A binder for this Tol-Pal system-associated acyl-CoA thioesterase from Zetaproteobacteria faces a mixed chemical problem: a strand's backbone offers hydrogen bonds, while nearby helices present both oily and charged side chains.

Target: MTGFIHTLDIRIYYEDTDHGGVVYYANYLKFMERARTELLRTGGFEQDRIEDEYDIMFAVTEAHLRYLKPARFNDLIRIETRIAKVRGARILFHQQALHLPDERLLVDAQIHVASITRAGKVRRLPEELRAFFQKHADISKEAT

Starting binder, 64 residues: RIERDLILRFTEDGFTLTVRVRKNGSGEAEKEAKMTFSSKFNHKAYPFFLKIVLFLAEAFFSKQ

Predicted starting complex, target first:
């Protein structure tokens, strides 16, 4: 059994695409950022209030995206977000973009995020946030 | 059938970008570019560096 999977469905508009109607590679990072923001919102964590109340922001420290198949104008895509690991000030997200309705995999990504202060220092996640991320972490045991 | 990888890593001393194109997933043409930028990383400059990196990656991928 996998852990929690957050989903965000996004319609592709011409503004997201090149002349040939194919989604720009860079836009997947923007879609995935939206998905991470919305995941936080499901726990009652508005990102602007997190910054104000805890003096933390989130910064991507490492990303690996594998672009497997294109999306095109008017496609509906689903961004799936799993939290693979939470440790101290760091979160590893596993995010995928799927084409709907057939669920074919378009993009597969591992996104490493760190919590930092406004001054840029790494800061351990506040317990409320850590607990929220841990609850949603994709802590898998191999099924047999 | 073309697979493209983008790998970003930010450190205190700069960042690295690796972009890779693989065709047919085997020993056929594989092209890679790796760029390293030595500069003190500043999280406030992160959005600017990200835009540059993604522009370069887009250019590389579209040539393939």
């Amino acid at each position: 059994m996998t852990g929690f999977i957050h989903t965000l469905d996004i319609r592709i508009y011409y503004e997201d695409t090149d002349h040939g109607g194919v989604v720009y590679y860079a836009n997947y990072l923007k879609f995935m950022e939206r998905a991470r923001t919305e995941l936080l919102r499901t726990g009652g964590f508005e990102q602007d209030r997190i910054e104000d109340e805890y003096d933390i922001m989130f910064a991507v420290t490492e990303a690996h995206l594998r672009y497997l198949k294109p999306a095109r104008f008017n496609d509906l895509i689903r961004i799936e977000t799993r939290i693979a690991k939470v440790r101290g000030a760091r979160i590893l997200f596993h995010q995928q973009a799927l084409h709907l309705p057939d669920e074919r995999l378009l993009v597969d990504a591992q996104i490493h995020v760190a919590s930092i202060t406004r001054a840029g220092k790494v800061r351990r996640l506040p317990e409320e946030l850590r607990a929220f991320f841990q609850k949603h972490a994709d802590i898998s045991k191999e099924a047999t | 059938r073309i697979e493209r990888d983008l790998i970003l890593r930010f450190t205190e001393d700069g960042f690295t970008l690796t972009v890779r194109v693989r065709k047919n997933g085997s020993g056929e043409a594989e092209k890679e570019a790796k760029m390293t930028f030595s500069s003190k990383f500043n999280h406030k400059a992160y959005p600017f560096f990200l835009k540059i990196v993604l522009f370069l990656a887009e250019a590389f991928f579209s040539k393939q």

The binder's first strand pairs with the target's strand from Thr61 to Tyr67, and its helix lies alongside. All structures and binding effects here are computed and would need experimental confirmation. Every edit is made in the binder's parent sequence, the best design so far.

## Trial 1

Problem: Is binding enhanced by Arg4 to Tyr, Leu8 to Ile and Glu58 to Tyr?

Solution: No, it is predicted to diminish. Ile8 adds packing on target Leu29, but strand residue 4 loses its hydrogen bond to target Tyr25, and helix residue 58 loses its bond to that tyrosine's backbone. Extra packing apparently cannot replace them.

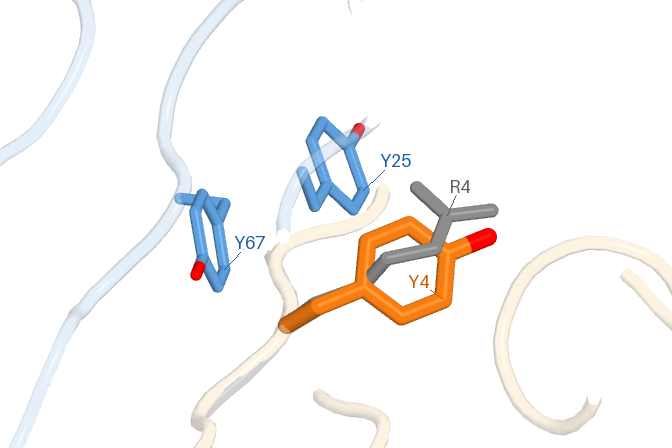
Arg4 to Tyr beside target Tyr25 and Tyr67, with the old side chain gray, the new orange and target residues blue. These views use one predicted model apiece and draw its polar contacts as dashes; the discussion ignores those that don't recur across predictions.

## Trial 2

Problem: Would dropping Asp5 to Ala, Ile7 to Lys and Phe10 to Met mean missing a better binder?

Solution: No, predicted binding declines. Along the strand, Ala5 only grazes the target, Lys7 still rests on target His64, and Met10 still holds target Thr61. These nearly unchanged contacts leave the decline unexplained.

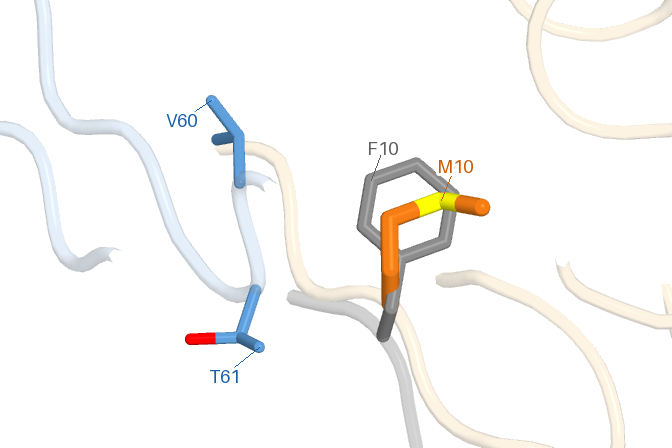
Phe10 to Met near target Val60 and Thr61.

## Trial 3

Problem: Do Arg4 to Tyr, Arg9 to Phe and Phe61 to Tyr weaken or strengthen binding?

Solution: They greatly weaken it in the model, leaving no reliable placement. The edits remove Arg9's salt bridge to target Glu62 and alter both residues that lie against target Tyr25 and Tyr67. Their effects cannot be separated.

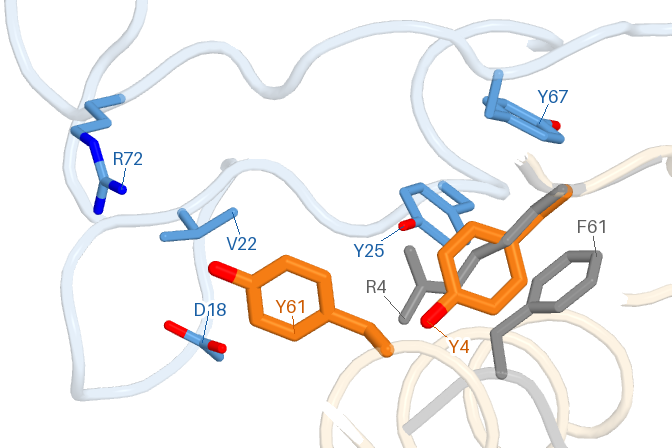
Arg4 to Tyr and Phe61 to Tyr around target Tyr25 and Tyr67.

## Trial 4

Problem: Do Leu6 to Ile, Phe10 to Ala and Leu54 to Lys make a gain-of-binding variant?

Solution: No, it is predicted to lose binding. Ile6 reaches target Tyr67 and Ala10 retains target Thr61. On the helix, Lys54 trades target Leu29 for Tyr24, perhaps because a charge suits that oily neighbor poorly.

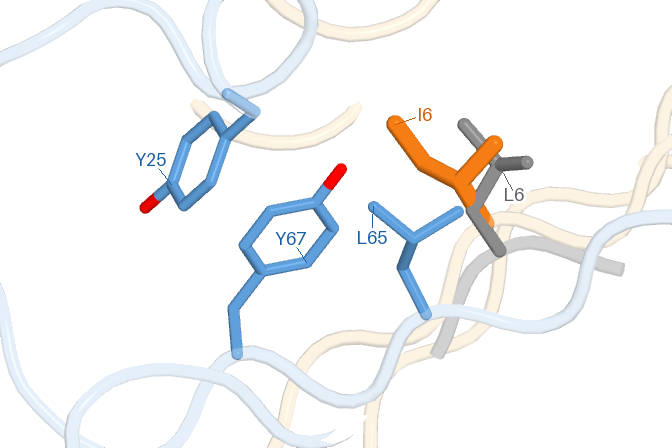
Leu6 to Ile near target Tyr25, Leu65 and Tyr67.

## Trial 5

Problem: With Leu6 to Met, His43 to Tyr and Pro47 to Arg, is the binder stronger or weaker?

Solution: Stronger, by prediction, and these edits enter the parent sequence. Flexible Met6 keeps the backbone pairing and reaches target Leu29. Tyr43 still touches target Ile116 and Gly120, though His43's bond to the Arg118 backbone goes. Arg47 approaches target Glu33, and binder Tyr46 gains a bond to the target's Val60 backbone. Replacing proline may help the helix settle, but no edit is isolated.

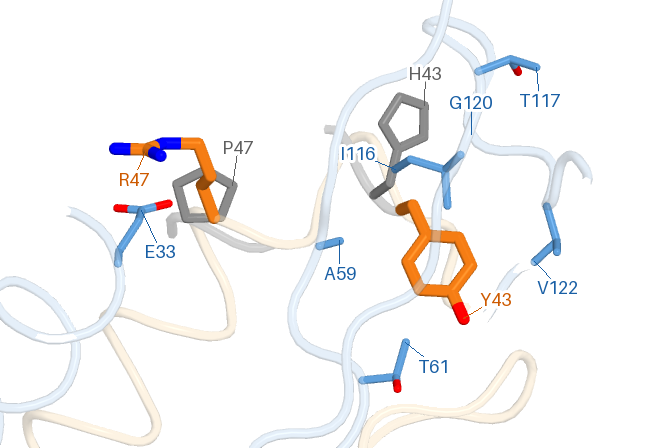
His43 to Tyr and Pro47 to Arg near target Glu33, Ile116 and Gly120.

## Trial 6

Problem: Do Arg4 to Gln, Arg9 to Val and Leu54 to His enhance binding?

Solution: No, computed binding diminishes. Gln4 preserves the hydrogen bond to target Tyr25 but no longer packs on Tyr67. Val9 cannot form a salt bridge with target Glu62, and His54 leaves target Leu29. Arginine's length may matter at position 4, alongside its polarity.

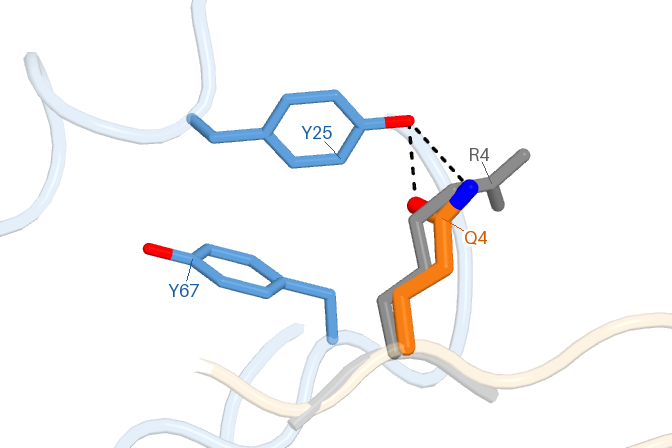
Arg4 to Gln beside target Tyr25 and Tyr67.

## Trial 7

Problem: I'm tempted to skip Asp5 to Leu, Met6 to Tyr and Tyr43 to Gln. Would I miss a better binder?

Solution: No, predicted binding falls sharply, and the complex becomes uncertain. A rigid ring may fit badly where Met6 meets target Leu29, though the parent's contacts with target His64, Ile116 and Gly120 are also at stake.

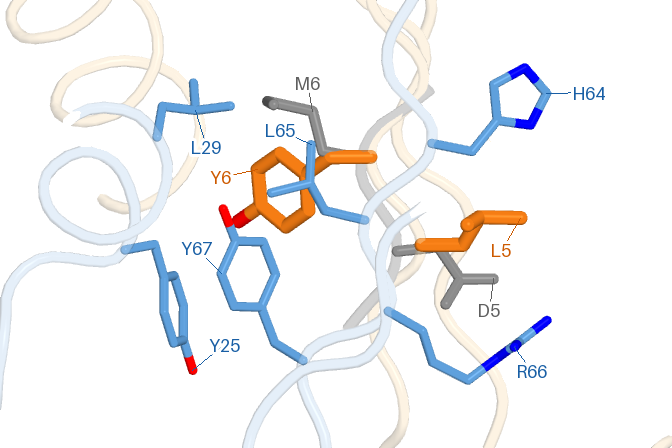
Met6 to Tyr and Asp5 to Leu near target Leu29, His64 and Leu65.

## Trial 8

Problem: Is binding weakened or strengthened by Arg1 to Phe, Phe10 to Trp and Tyr46 to Met?

Solution: Weakened, the model suggests. Terminal Phe1 gains target Leu68 and Lys69, but Trp10 stops packing on target Thr61. Met46 loses Tyr46's packing on target Ala59 and Val60 and, lacking a hydroxyl, its hydrogen bond. These losses probably outweigh the gain.

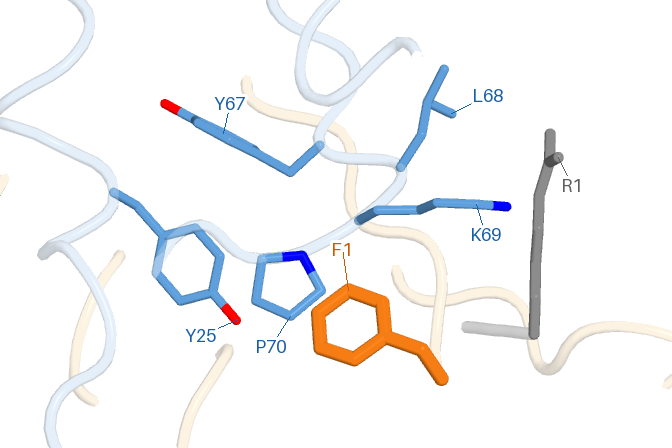
Arg1 to Phe near target Leu68 and Lys69.

## Trial 9

Problem: Should Arg4 to Trp, Asp5 to Tyr and Glu58 to Tyr count as a gain in binding?

Solution: No, they bring a large predicted loss. Trp4 touches target Tyr25 and Tyr67 without hydrogen bonding to either, Tyr5 leaves target His64, and Tyr58 loses the bonds to the target's Tyr25 and Ala26 backbone. Rings seem poor substitutes for this polar network.

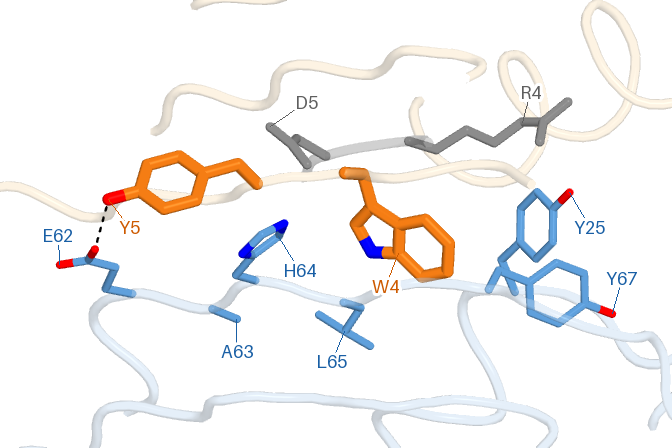
Arg4 to Trp and Asp5 to Tyr near target Tyr25, His64 and Tyr67, with the old binder overlaid on the new pose.

## Trial 10

Problem: Which describes the variant with Glu3 to Leu, Phe10 to Leu and Glu58 to Lys: stronger or weaker?

Solution: Weaker, as modelled. Leu3 gives up target Leu68, while Leu10 retains target Thr61. Lys58 keeps only packing on target Tyr24. A carboxylate can accept hydrogen bonds from backbone NH groups and lysine cannot, which plausibly contributes.

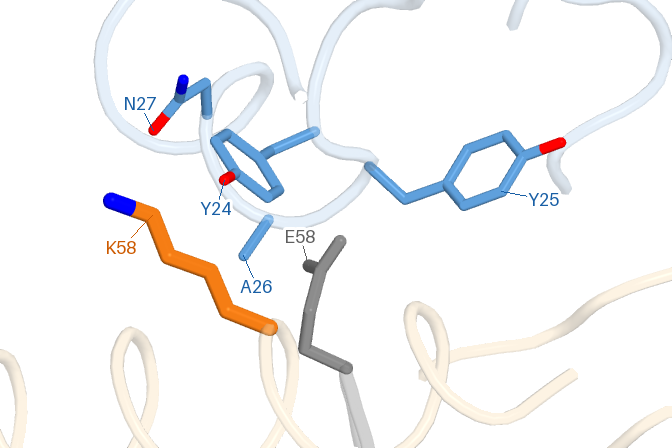
Glu58 to Lys beside target Tyr24, Tyr25 and Ala26.

## Trial 11

Problem: Is binding enhanced by Arg1 to Glu, Met6 to Ile and Leu8 to Phe?

Solution: No, the prediction is essentially unaltered, and the parent sequence stays. Glu1 forms a salt bridge with target Lys69. Ile6 exchanges target Leu29 for Tyr67, while Phe8 covers Leu29, Val60 and Ala63. One oily side chain may compensate for another.

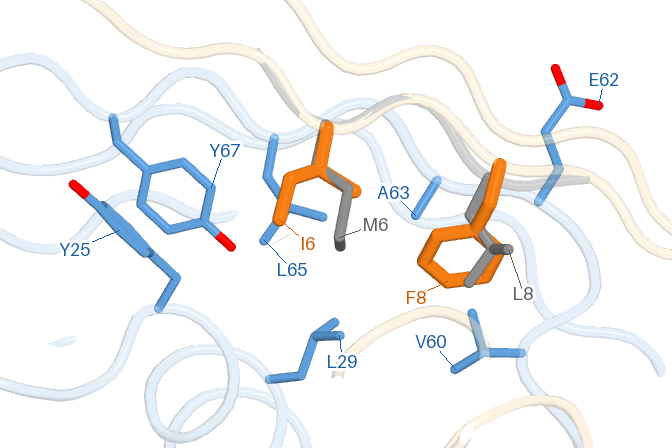
Leu8 to Phe and Met6 to Ile near target Leu29, Val60 and Tyr67.

## Trial 12

Problem: Would discarding Ile2 to Trp, Glu58 to Tyr and Phe61 to Trp cost us a better binder?

Solution: No, expected binding drops steeply. Trp2 hardly meets the target, and Trp61 touches the same target tyrosines as Phe61. Tyr58 again forfeits the bonds to the target backbone, the clearest suspect.

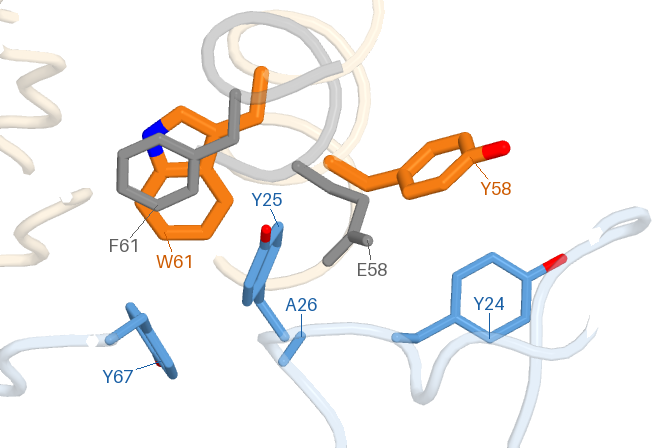
Glu58 to Tyr and Phe61 to Trp near target Tyr24, Tyr25 and Tyr67.

## Trial 13

Problem: Do Arg1 to Ala, Leu8 to Thr and Glu58 to Leu weaken or strengthen binding?

Solution: Predicted binding weakens greatly, with no dependable pose. Arg1 has little contact to lose. Likelier causes are polar threonine at an oily strand position and leucine's inability to hydrogen bond as Glu58 does.

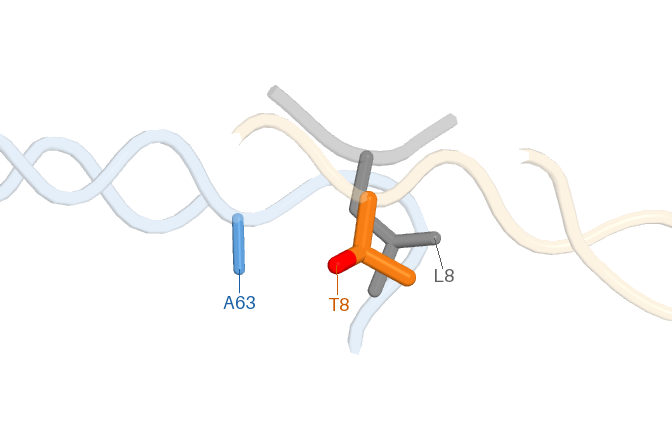
Leu8 to Thr beside target Ala63.

## Trial 14

Problem: Is the variant with Arg4 to Gln, Ile7 to Phe and Leu8 to Gln a gain-of-binding one?

Solution: No, the computed loss is large, and its placement is unclear. Gln4 still allows docking in trial 6, so suspicion falls on Phe7, replacing the isoleucine against target His64, and on another polar residue at position 8.

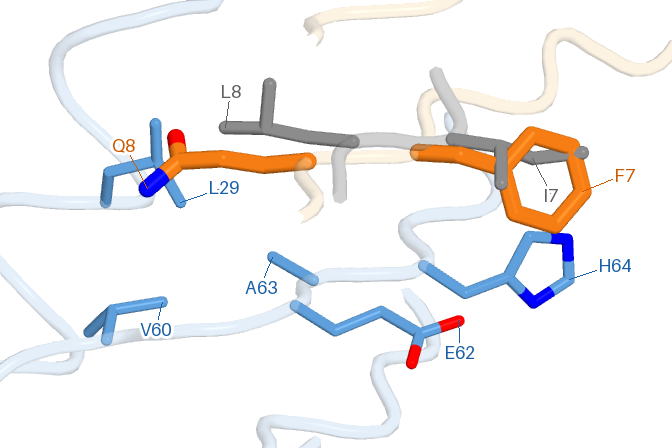
Leu8 to Gln and Ile7 to Phe near target Leu29, Ala63 and His64.

## Trial 15

Problem: Do Arg4 to Gln, Met6 to Glu and Phe61 to Leu give a stronger binder or a weaker one?

Solution: A much weaker one, by prediction. The binder shifts, and residues 4 and 6 lose their hold, including the backbone pairing, although Leu61 still touches target Tyr25 and Tyr67. Burying a charge near target Leu29 would plausibly be costly.

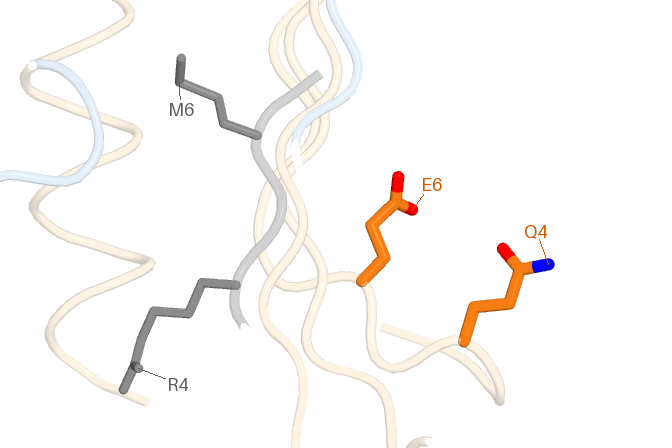
Arg4 to Gln and Met6 to Glu, with the old binder overlaid on the new pose and no target residue near enough to draw.

## Trial 16

Problem: Do Arg9 to Lys, Phe10 to Ile and Gly14 to Phe enhance binding?

Solution: Yes, predicted binding is enhanced, and these edits join the parent sequence. Lys9 loses the salt bridge to target Glu62, Ile10 keeps target Thr61, and Phe14, on the second strand, makes no lasting contact. Elsewhere, Met6 gains target Leu65 and Tyr67, though other contacts lapse. The benefit may be indirect, since isoleucine and phenylalanine both suit strands.

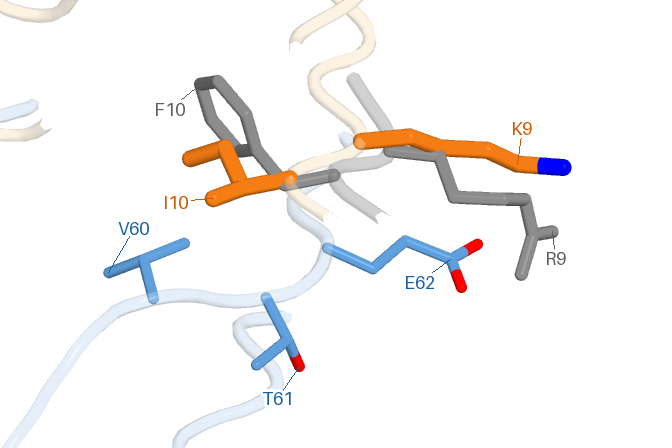
Phe10 to Ile and Arg9 to Lys near target Thr61 and Glu62.

## Trial 17

Problem: If I pass over Glu3 to Gln, Asp5 to Glu and Leu50 to Met, do I miss a better binder?

Solution: No, modelled binding declines. Longer Glu5 hydrogen bonds to target His64 and packs on Arg66, while Gln3 and helix residue Met50 merely brush the target. Binder Phe41 leaves target Ala59, but the contacts offer no clear explanation.

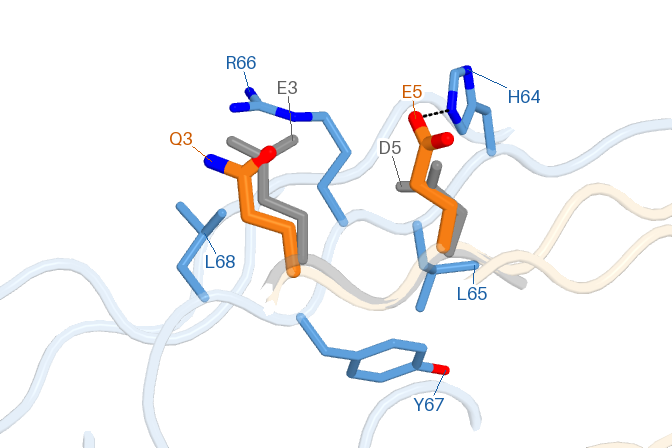
Asp5 to Glu and Glu3 to Gln near target His64, Arg66 and Leu68.

## Trial 18

Problem: Will Arg1 to Phe, Ile7 to Val and Ile10 to Trp weaken or strengthen binding?

Solution: They are predicted to weaken it greatly. Phe1 gains target Leu68, Lys69 and Pro70, and Val7 retains target His64. Trp10 again fails to pack on target Thr61, so its bulk may disturb the strand.

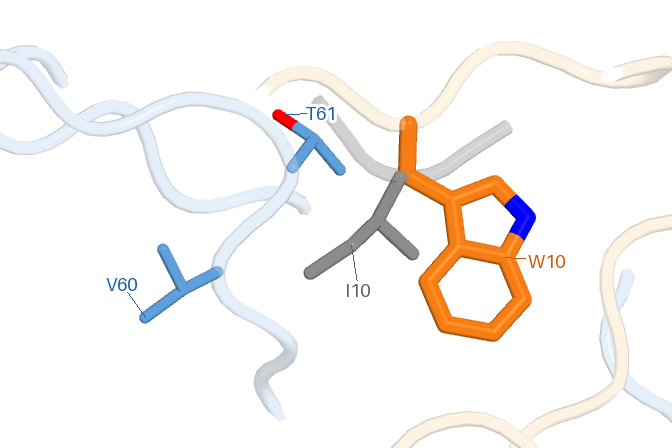
Ile10 to Trp beside target Val60 and Thr61.

## Trial 19

Problem: Should Met6 to Asn, Arg47 to His and Leu54 to Asn be considered a gain in binding?

Solution: No, the predicted loss is large, with no trustworthy complex. In the parent, Met6 packs on target Leu29, Leu65 and Tyr67, Arg47 forms a salt bridge with target Glu33, and Leu54 meets target Ala26 and Lys30. Shorter polar replacements probably preserve little of this.

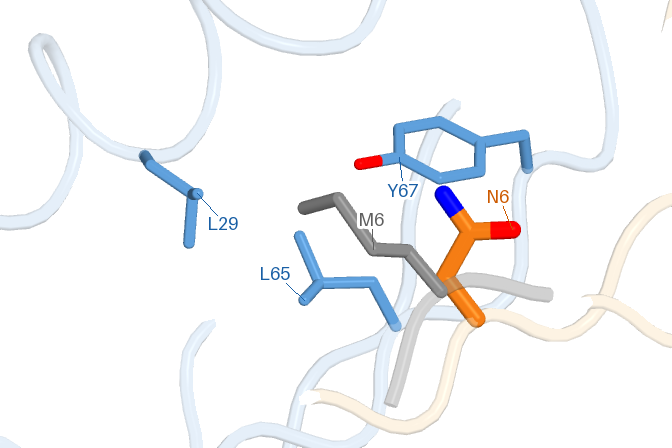
Met6 to Asn near target Leu29, Leu65 and Tyr67.

## What the target wants

The best design carries the edits of trials 5 and 16 and is predicted to bind far better than the start.

Final binder: RIERDMILKITEDFFTLTVRVRKNGSGEAEKEAKMTFSSKFNYKAYRFFLKIVLFLAEAFFSKQ

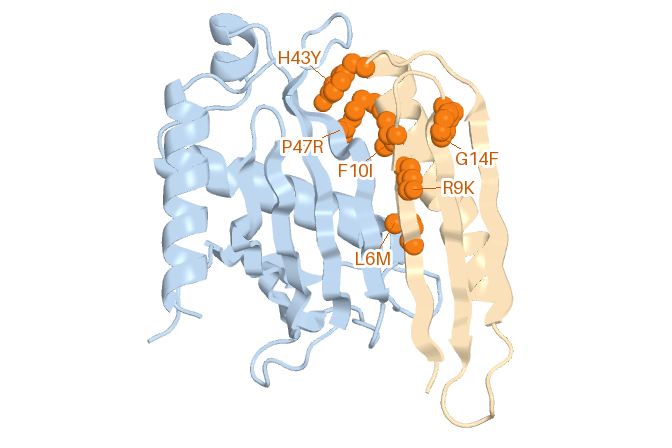
The final complex, with the target pale blue, the binder pale orange and changed side chains as orange spheres.

Because edits come in groups, individual preferences remain inferences. The predictions favor a strand paired through binder positions 4, 6, 8 and 10 with target Tyr67, Leu65, Ala63 and Thr61. They favor Arg4 for both packing and hydrogen bonding at target Tyr25, oily Met6 and Leu8 toward target Leu29, and compact Ile10 at target Thr61.

On the helix, they favor Tyr46 bonding to the target's Val60 backbone, Arg47 opposite target Glu33, oily Leu54 at target Ala26, Glu58 bonding to the target's Tyr25 backbone, and Phe61 against target Tyr25 and Tyr67. They disfavor polar residues at 6, 8 or 54, aromatic rings at 4, tryptophan at 10, and every tested replacement of Glu58 or Phe61.